Design review of a minibinder against an Actinomycetes FMN-binding domain-containing protein

The target is an FMN-binding domain-containing protein from Actinomycetes, or possibly one domain of it.

Target sequence: MIDGATEDTRYGPVQVEVTFAGKKITAVKTLQSPTGDGRSVQINDYALPILAQEALASQSASIDTVSGATYTSDGYTQSLQSAIDQL

Starting binder: MSPLEEMKEIVLSLDDDALEEDALLFIVILHGFYVAIKHSKTMSPESKIRNLKQINEILSIMEKRVKDEEARRDIKALKEMVKKTIEKVKKELQ

This is the structural model for those sequences.
């Protein structure tokens, strides 16, 4: 398992932990996500599983921004790329 | 009633202030439907296109009523993603 860099966003930190089998991504776990208010938490609770699904499907950090969760998506993607770069 | 038909009815039933307050949440939910359809291994190409067009219909209704420019930008971005996927699925049928 490799922890990505903590990426600071306007709404708080985002960090992922990536599980690899060889060079294959087998899981992406969110270690930190923004918790600023209740609506942001609701949006991120929905967005984070989407981002994980896209990462597994693409096997890369080149994944679409989740519409409505732009800052979380950007932080997620950056942390994910950081973990992949350490493999 | 399908989950997308239910979402359309909810959006149509809300007044403009309520829709504005929850716009980002509805956008994220619609993005979730888009991702589920895009990755479905059991849905026919024809059904994918039909459901993707319904997502864009709902987004267009929201686009006419939502005023916040960040939300409007997110709506337009999702509409473009959906449009590209419709075209990709159509090409796979040829």
């Amino acid at each position: 398992m490799i922890d990505g860099a903590t990426e600071d966003t306007r709404y708080g930190p985002v960090q992922v932990e990536v599980t690899f089998a060889g060079k294959k991504i087998t899981a992406v776990k969110t270690l930190q996500s923004p918790t600023g208010d209740g609506r942001s938490v609701q949006i991120n609770d929905y967005a984070l599983p989407i981002l994980a699904q896209e990462a597994l499907a693409s096997q890369s950090a080149s994944i679409d921004t989740v519409s409505g969760a732009t800052y979380t998506s950007d932080g997620y993607t950056q942390s994910l790329q950081s973990a992949i770069d350490q493999l | 009633m399908s989950p997308l038909e239910e979402m359309k009815e909810i959006v149509l039933s809300l007044d403009d202030d309520a829709l504005e307050e929850d716009a980002l949440l509805f956008i994220v939910i619609l993005h979730g439907f888009y991702v589920a359809i895009k990755h479905s291994k059991t849905m026919s190409p024809e059904s994918k296109i039909r459901n993707l067009k319904q997502i864009n219909e709902i987004l267009s209704i929201m686009e006419k009523r939502v005023k916040d420019e960040e939300a409007r930008r997110d709506i337009k971005a999702l509409k473009e993603m959906v449009k590209k996927t419709i075209e990709k699925v159509k090409k796979e049928l040829q």

All structures here are computed, and effects on binding are judged from those models rather than measured.

The first candidate makes the binder mutations L24->I, V35->A and L78->E. On helix 2, L24 grazes target I43 and G68, and V35 rests against target I50, Q53 and E54; on helix 4, L78 meets target S67. The variant should bind about as well as the starting design, which remains the incumbent. I24 sits more snugly and E78 hydrogen-bonds to S67, but A35 keeps only E54. Binder H31 trades S67 for a hydrogen bond to E54, and binder Y34 gains one to target D64. Gains and losses may cancel.

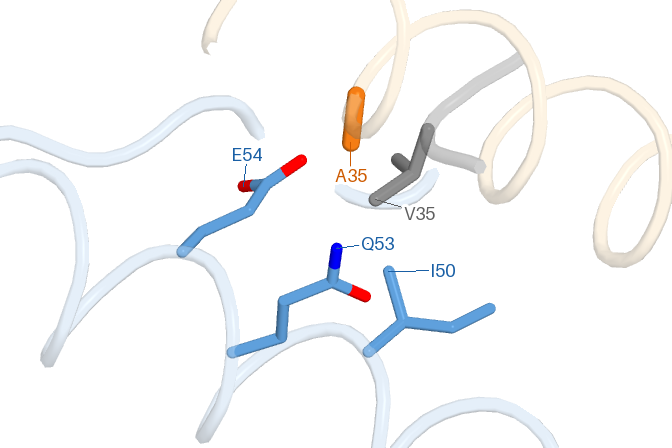
V35->A beside target I50, Q53 and E54, with the old side chain gray, the new one orange and target residues blue. Each close-up shows one of several predicted models, with close polar atoms joined by dashes; a bond that most other predictions lack is treated as absent in the text.

K64->S changes a helix 3 residue with no lasting target contact. It is likely neutral for binding and is not kept. Serine makes no steady contact either, which probably explains the indifference.

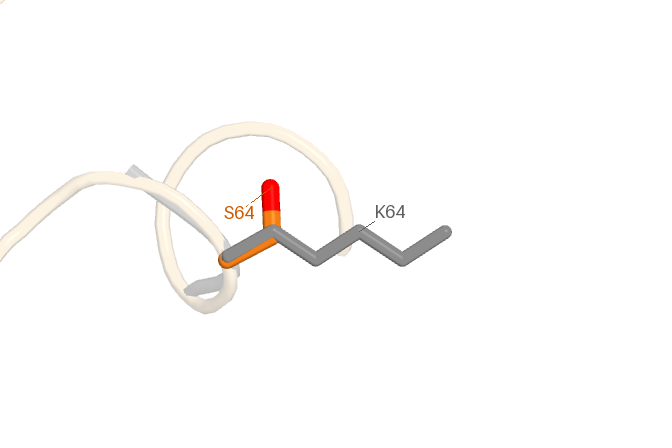
K64->S, with no target residue near enough to draw.

Next come L24->W, at the light contact with target I43 and G68, and Y34->E, at a helix 2 position without a steady partner. The binder's predicted grip is greatly loosened, and no reliable bound arrangement emerges. Tryptophan may be too bulky, or glutamate may be repelled by nearby target acids.

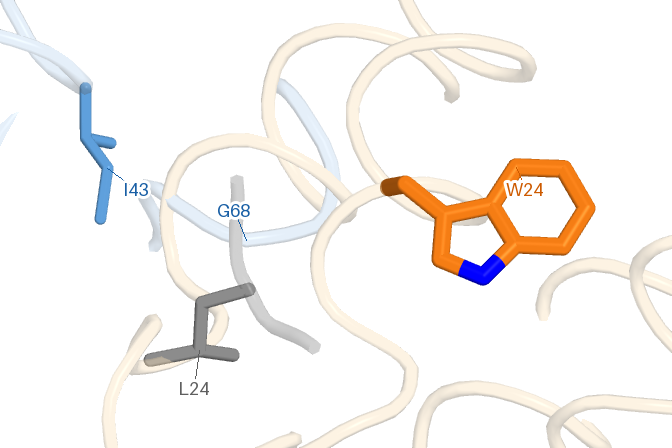
L24->W overlaid on the incumbent's pose, near target I43 and G68.

E21->M and L25->E alter helix 2, where the E21 backbone hydrogen-bonds to target R39 and L25 lies against target I43. Per the model, binding moves sharply downward, and the binder's placement becomes uncertain. Putting a charge on a hydrophobic contact is a plausible cause, though neither mutation is isolated.

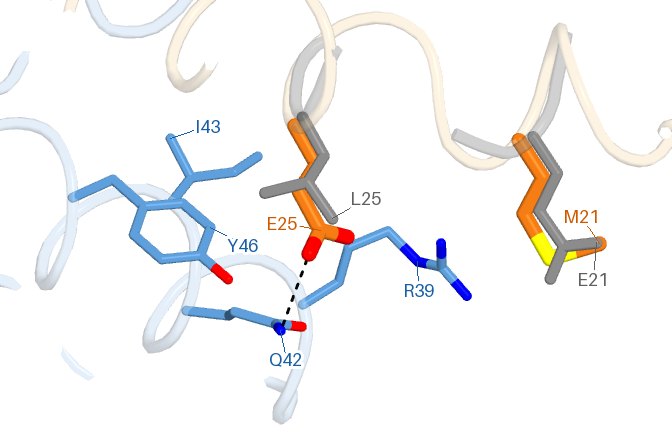
L25->E and E21->M with target R39, Q42, I43 and Y46.

I27->V and L78->I change binder residues touching target S67, while V35->L changes the contact with target I50, Q53 and E54. Predicted binding is far down against the incumbent. No dependable complex forms in the model, suggesting that side-chain shape matters here even when hydrophobic character is preserved.

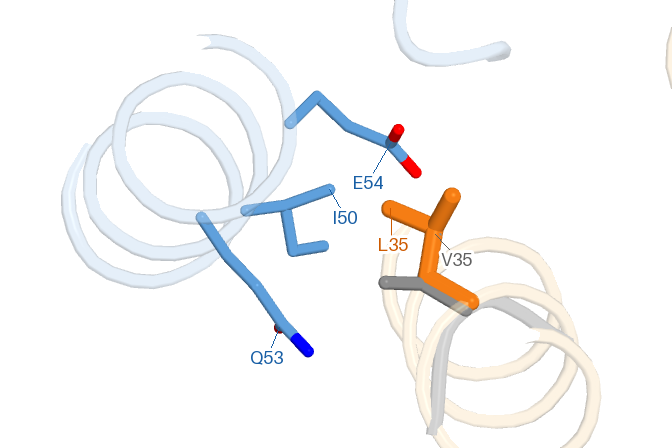
V35->L overlaid on the incumbent's pose, near target I50, Q53 and E54.

I27->Q, H31->V and D74->N all face one target loop. Binder I27 touches its S67, H31 contacts V66 and hydrogen-bonds to the side chain and backbone of S67, and D74 lies against S67 and G68, bonding to the G68 backbone. This variant should bind much less tightly than the incumbent. Its position is unresolved, but valine cannot make histidine's side-chain hydrogen bonds, which may contribute.

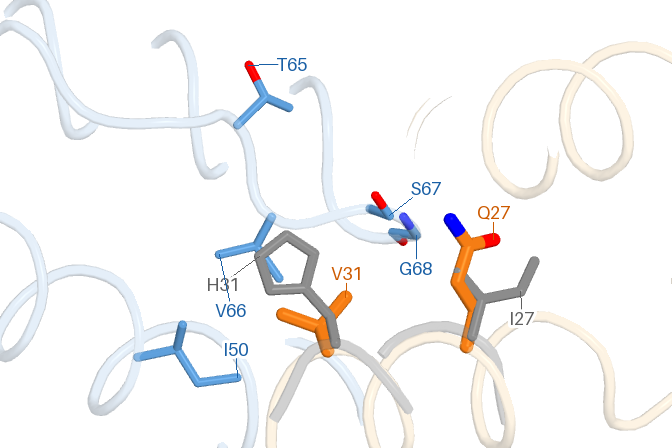
H31->V and I27->Q overlaid on the incumbent's pose, near target V66, S67 and G68.

L25->A shortens the binder leucine that meets target I43. It is likely to be severely detrimental to binding. This mutation alone leaves the binder without a convincing placement, implying that position 25 needs substantial hydrophobic bulk.

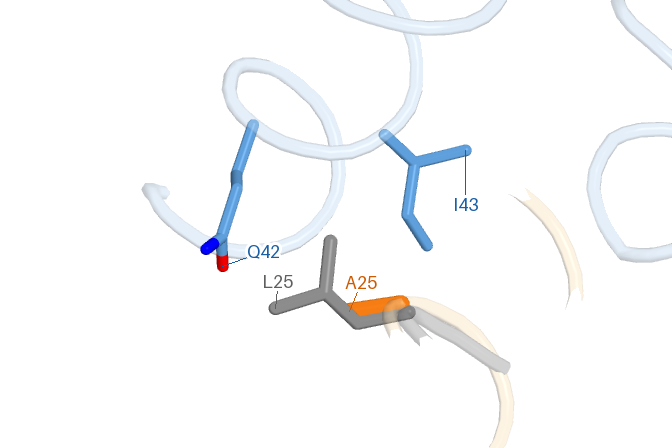
L25->A with target Q42 and I43.

L24->I returns, now with A36->G. Binder L24 only brushes target I43 and G68, and A36 has no steady partner. The modelled grip tightens, and this candidate becomes the incumbent. I24 settles against I43 and G68, while G36 just reaches target Q53. Some contacts lapse: binder H31's packing with S67, H39's with Q53, and D74's hydrogen bond to G68. Isoleucine's branching may fit better, but its earlier appearance brought no net gain, and neither mutation is tested alone.

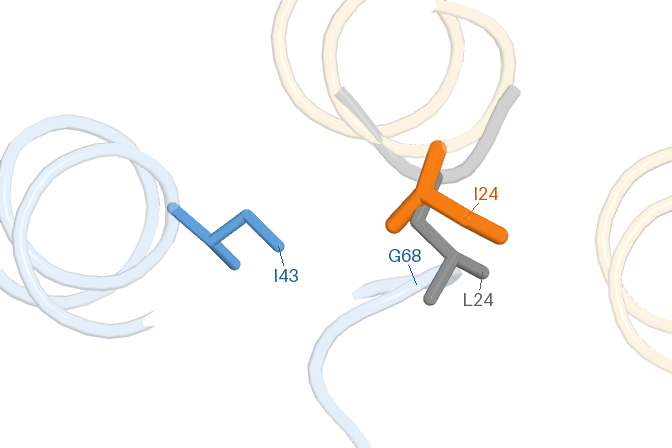
L24->I with target I43 and G68.

On helix 4, A77->S changes a residue grazing target S67, and M81->F one resting on target D64. Per the model, binding moves upward, and both are carried forward. The new residues keep the same partners, and binder H31 regains its packing against S67. A rigid ring may cover this loop better than flexible methionine, though the contacts do not settle the cause.

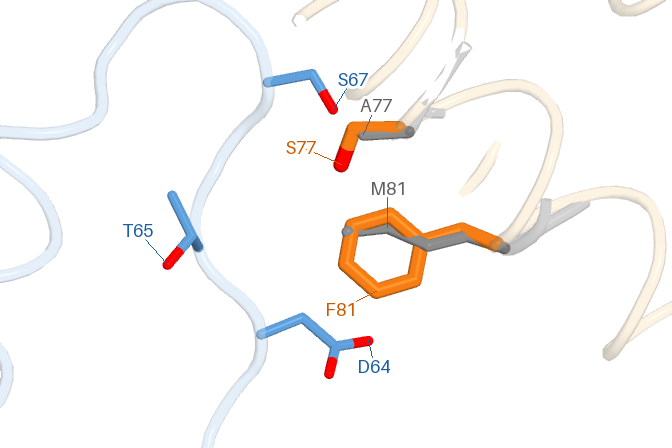
M81->F and A77->S with target D64, T65 and S67.

The next candidate combines M1->S, E69->P and L78->A. Binder M1, at the chain's start, and E69, on helix 4, have no steady target contact, while L78 now only skims target S67. Computed binding is up, making this the incumbent. The A78 backbone and binder S77 both gain hydrogen bonds to S67. A smaller side chain may let the helix approach the loop, although the other mutations could contribute.

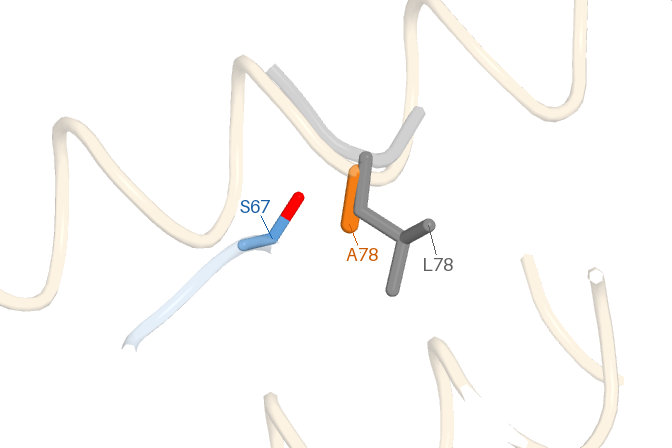
L78->A with target S67.

H39->K replaces the helix 2 histidine that hydrogen-bonds to target E54 and touches target A57. The variant should bind far less tightly than the incumbent. K39 lies against target Q53 instead of pairing with E54. Binder K38 loses its salt bridge to E54, and binder V35 loses Q53 and E54. A positive charge next to K38 seemingly unsettles the whole patch.

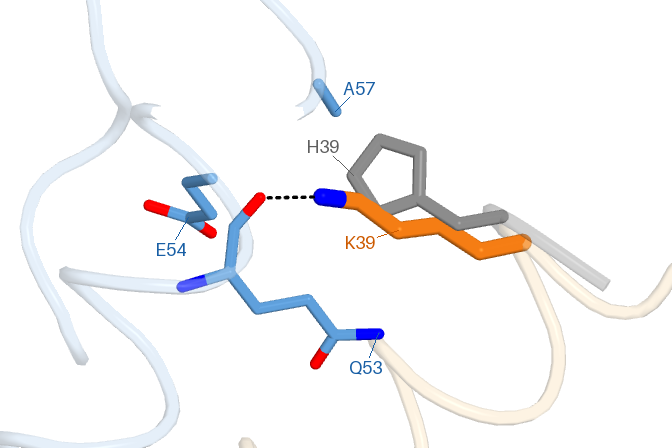
H39->K with target Q53, E54 and A57.

A78->M and F81->M alter the binder alanine whose backbone bonds to target S67 and the ring on target D64. Together they are likely very detrimental to binding. M78 touches S67 without the hydrogen bond, and M81 leaves D64 for a faint contact with S67. Binder S77 also loses its bond to S67, and D74 its contact with target G68. Bulk at 78 may push the helix away, but losing the ring could matter too.

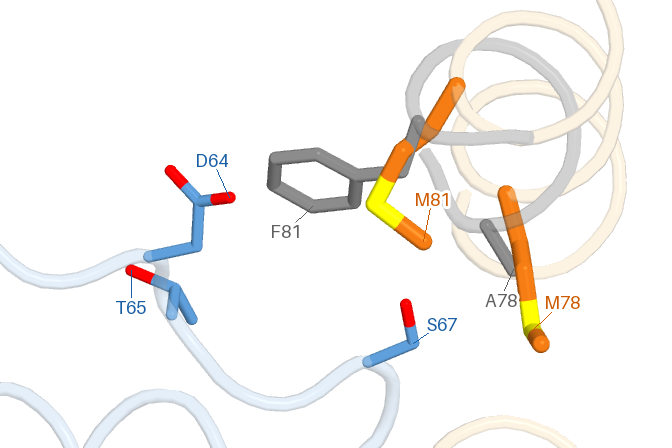
F81->M and A78->M with target D64, T65 and S67.

The binder is next altered by D74->E and F81->L, at its contacts with target G68 and D64 respectively. Its expected grip is loosened. E74 adds hydrogen bonds to the G68 backbone and target T70, but L81 scarcely reaches D64, and binder S77 and A78 lose their bonds to target S67. The losses apparently outweigh the additions.

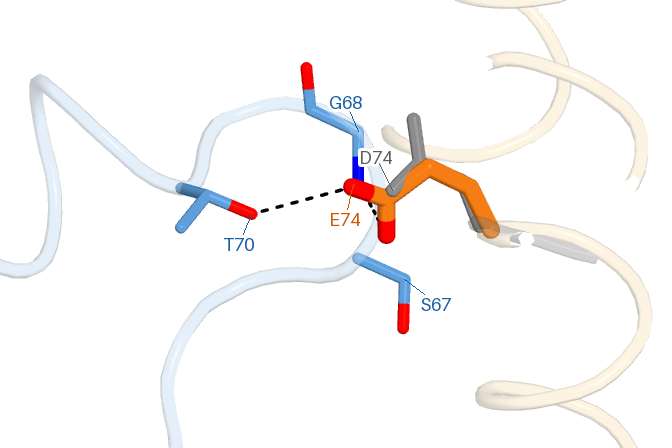
D74->E with target S67, G68 and T70.

V28->H, V35->H and F81->R come together. Binder V28, on helix 2, nestles against target Y46, A47 and G68, V35 against the patch around target I50 and E54, and F81 against target D64. Modelled binding moves steeply downward, with no trustworthy placement. Larger, polar side chains probably fit the valine sites poorly, though the arginine may share the blame.

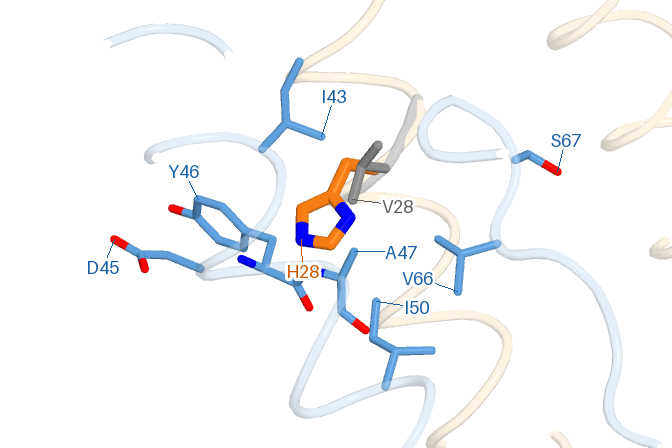
V28->H overlaid on the incumbent's pose, near target I43, Y46, A47, I50 and V66.

D74->F and F81->Y again change the binder's contacts with target G68 and D64. Predicted binding is far down against the incumbent. Yet F74 touches target S67 and G68, Y81 keeps D64 and hydrogen-bonds to target T65, and binder V28 gains target V66. These contacts do not explain the decline.

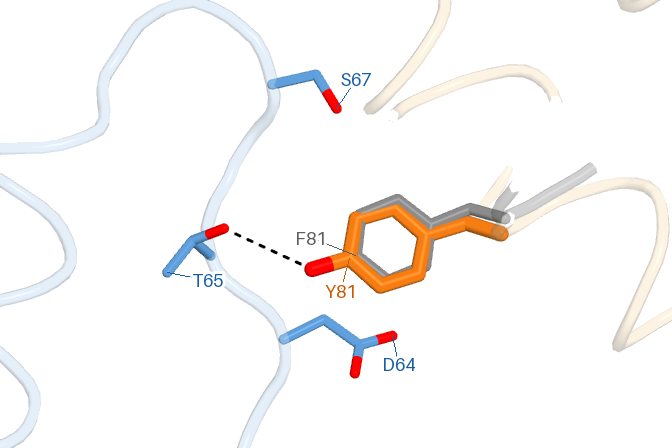
F81->Y with target D64, T65 and S67.

H39->L revisits the binder histidine that bonds to target E54 and touches A57. The variant should bind more tightly than the incumbent, and replaces it. L39 gives up the hydrogen bond and lies against target Q53 and A57, while binder K38 keeps its salt bridge to E54. Unlike lysine, uncharged leucine appears to fill this spot without disrupting its neighbour.

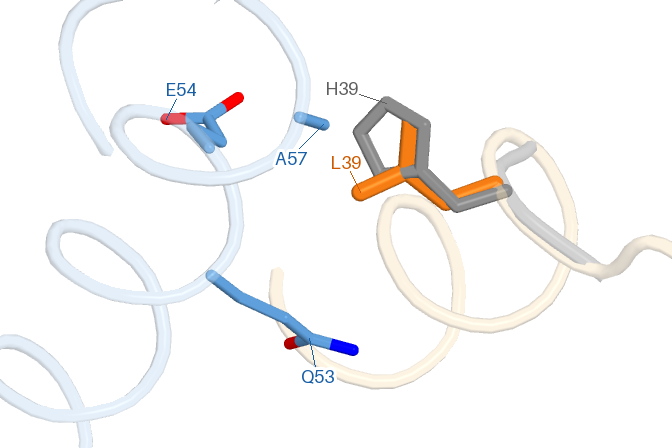
H39->L with target Q53, E54 and A57.

V28->S and L39->E change the binder valine against target Y46, A47 and G68 and the leucine against target Q53 and A57. The pair is likely highly detrimental to binding, and the complex cannot be modelled with confidence. Both remove hydrophobic surface, and glutamate may also repel target E54; their effects cannot be separated.

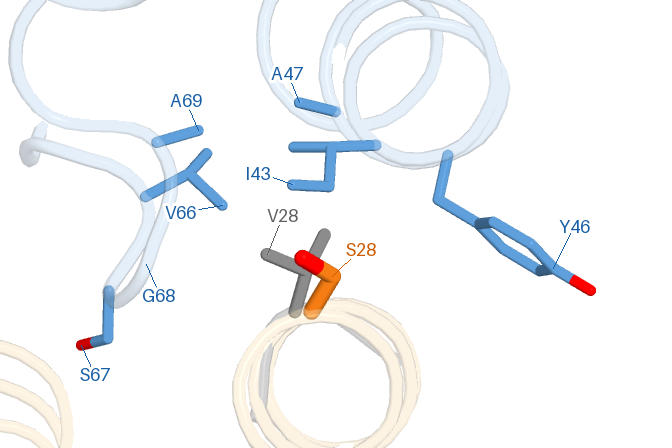
V28->S overlaid on the incumbent's pose, near target Y46, A47, V66 and G68.

D74->E now appears alone, lengthening the binder acid that touches target G68. The predicted grip stays about as it was, so the incumbent stands. E74 again hydrogen-bonds to the G68 backbone and target T70, perhaps offset by the cost of ordering a longer side chain. This points to F81->L as the likelier liability in their earlier pairing.

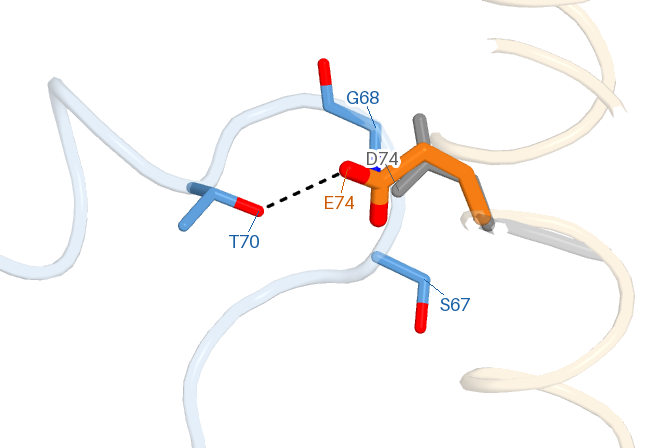
D74->E beside target S67, G68 and T70.

L25->I changes the binder leucine now resting on target Q42 and Y46. Per the model, binding moves neither up nor down, and leucine stays. I25 keeps both partners and adds target I43. Given the alanine result, hydrophobic bulk seems to matter more here than branching.

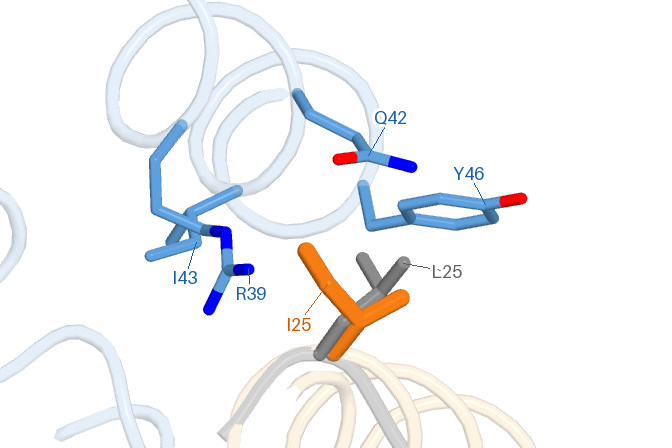
L25->I with target R39, Q42, I43 and Y46.

The best design carries M1->S, L24->I, A36->G, H39->L, E69->P, A77->S, L78->A and M81->F. It has a confidently modelled interface and is predicted to bind far better than the start.

Final binder: SSPLEEMKEIVLSLDDDALEEDAILFIVILHGFYVGIKLSKTMSPESKIRNLKQINEILSIMEKRVKDPEARRDIKSAKEFVKKTIEKVKKELQ

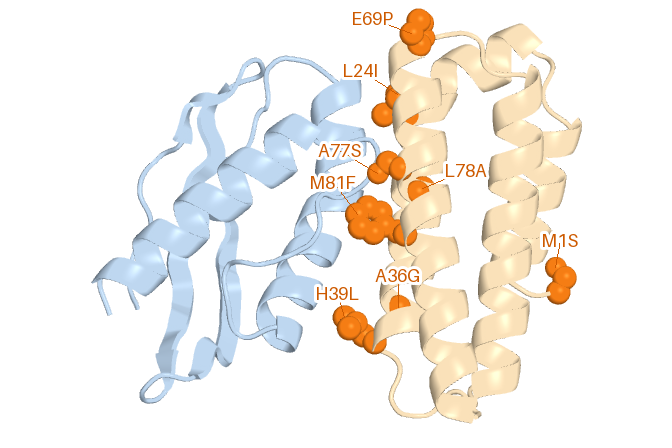
The final complex, with the target pale blue, the binder pale orange and side chains that differ from the start as orange spheres.

The predictions favor a largely hydrophobic face on binder helix 2 against the target's helical surface: isoleucine at 24 beside target I43, leucine or isoleucine at 25 and isoleucine at 29 against Y46, compact valines at 28 and 35, and leucine at 39 on Q53 and A57. Binder K38 adds salt bridges to target E54 and D64. Along the target loop from D64 to G68, they favor binder H31, S77 and the backbone of a small A78 hydrogen-bonding to S67, with I27 alongside, either acid at 74 and phenylalanine at 81.

The clearest things to avoid are alanine at 25 and lysine at 39. Combined mutations also argue, less directly, against polar residues at 28, larger ones at 35 or 78, and replacing H31 or F81. Added contacts alone do not reliably improve predicted binding, especially when the existing hydrogen bonds to target S67 are lost.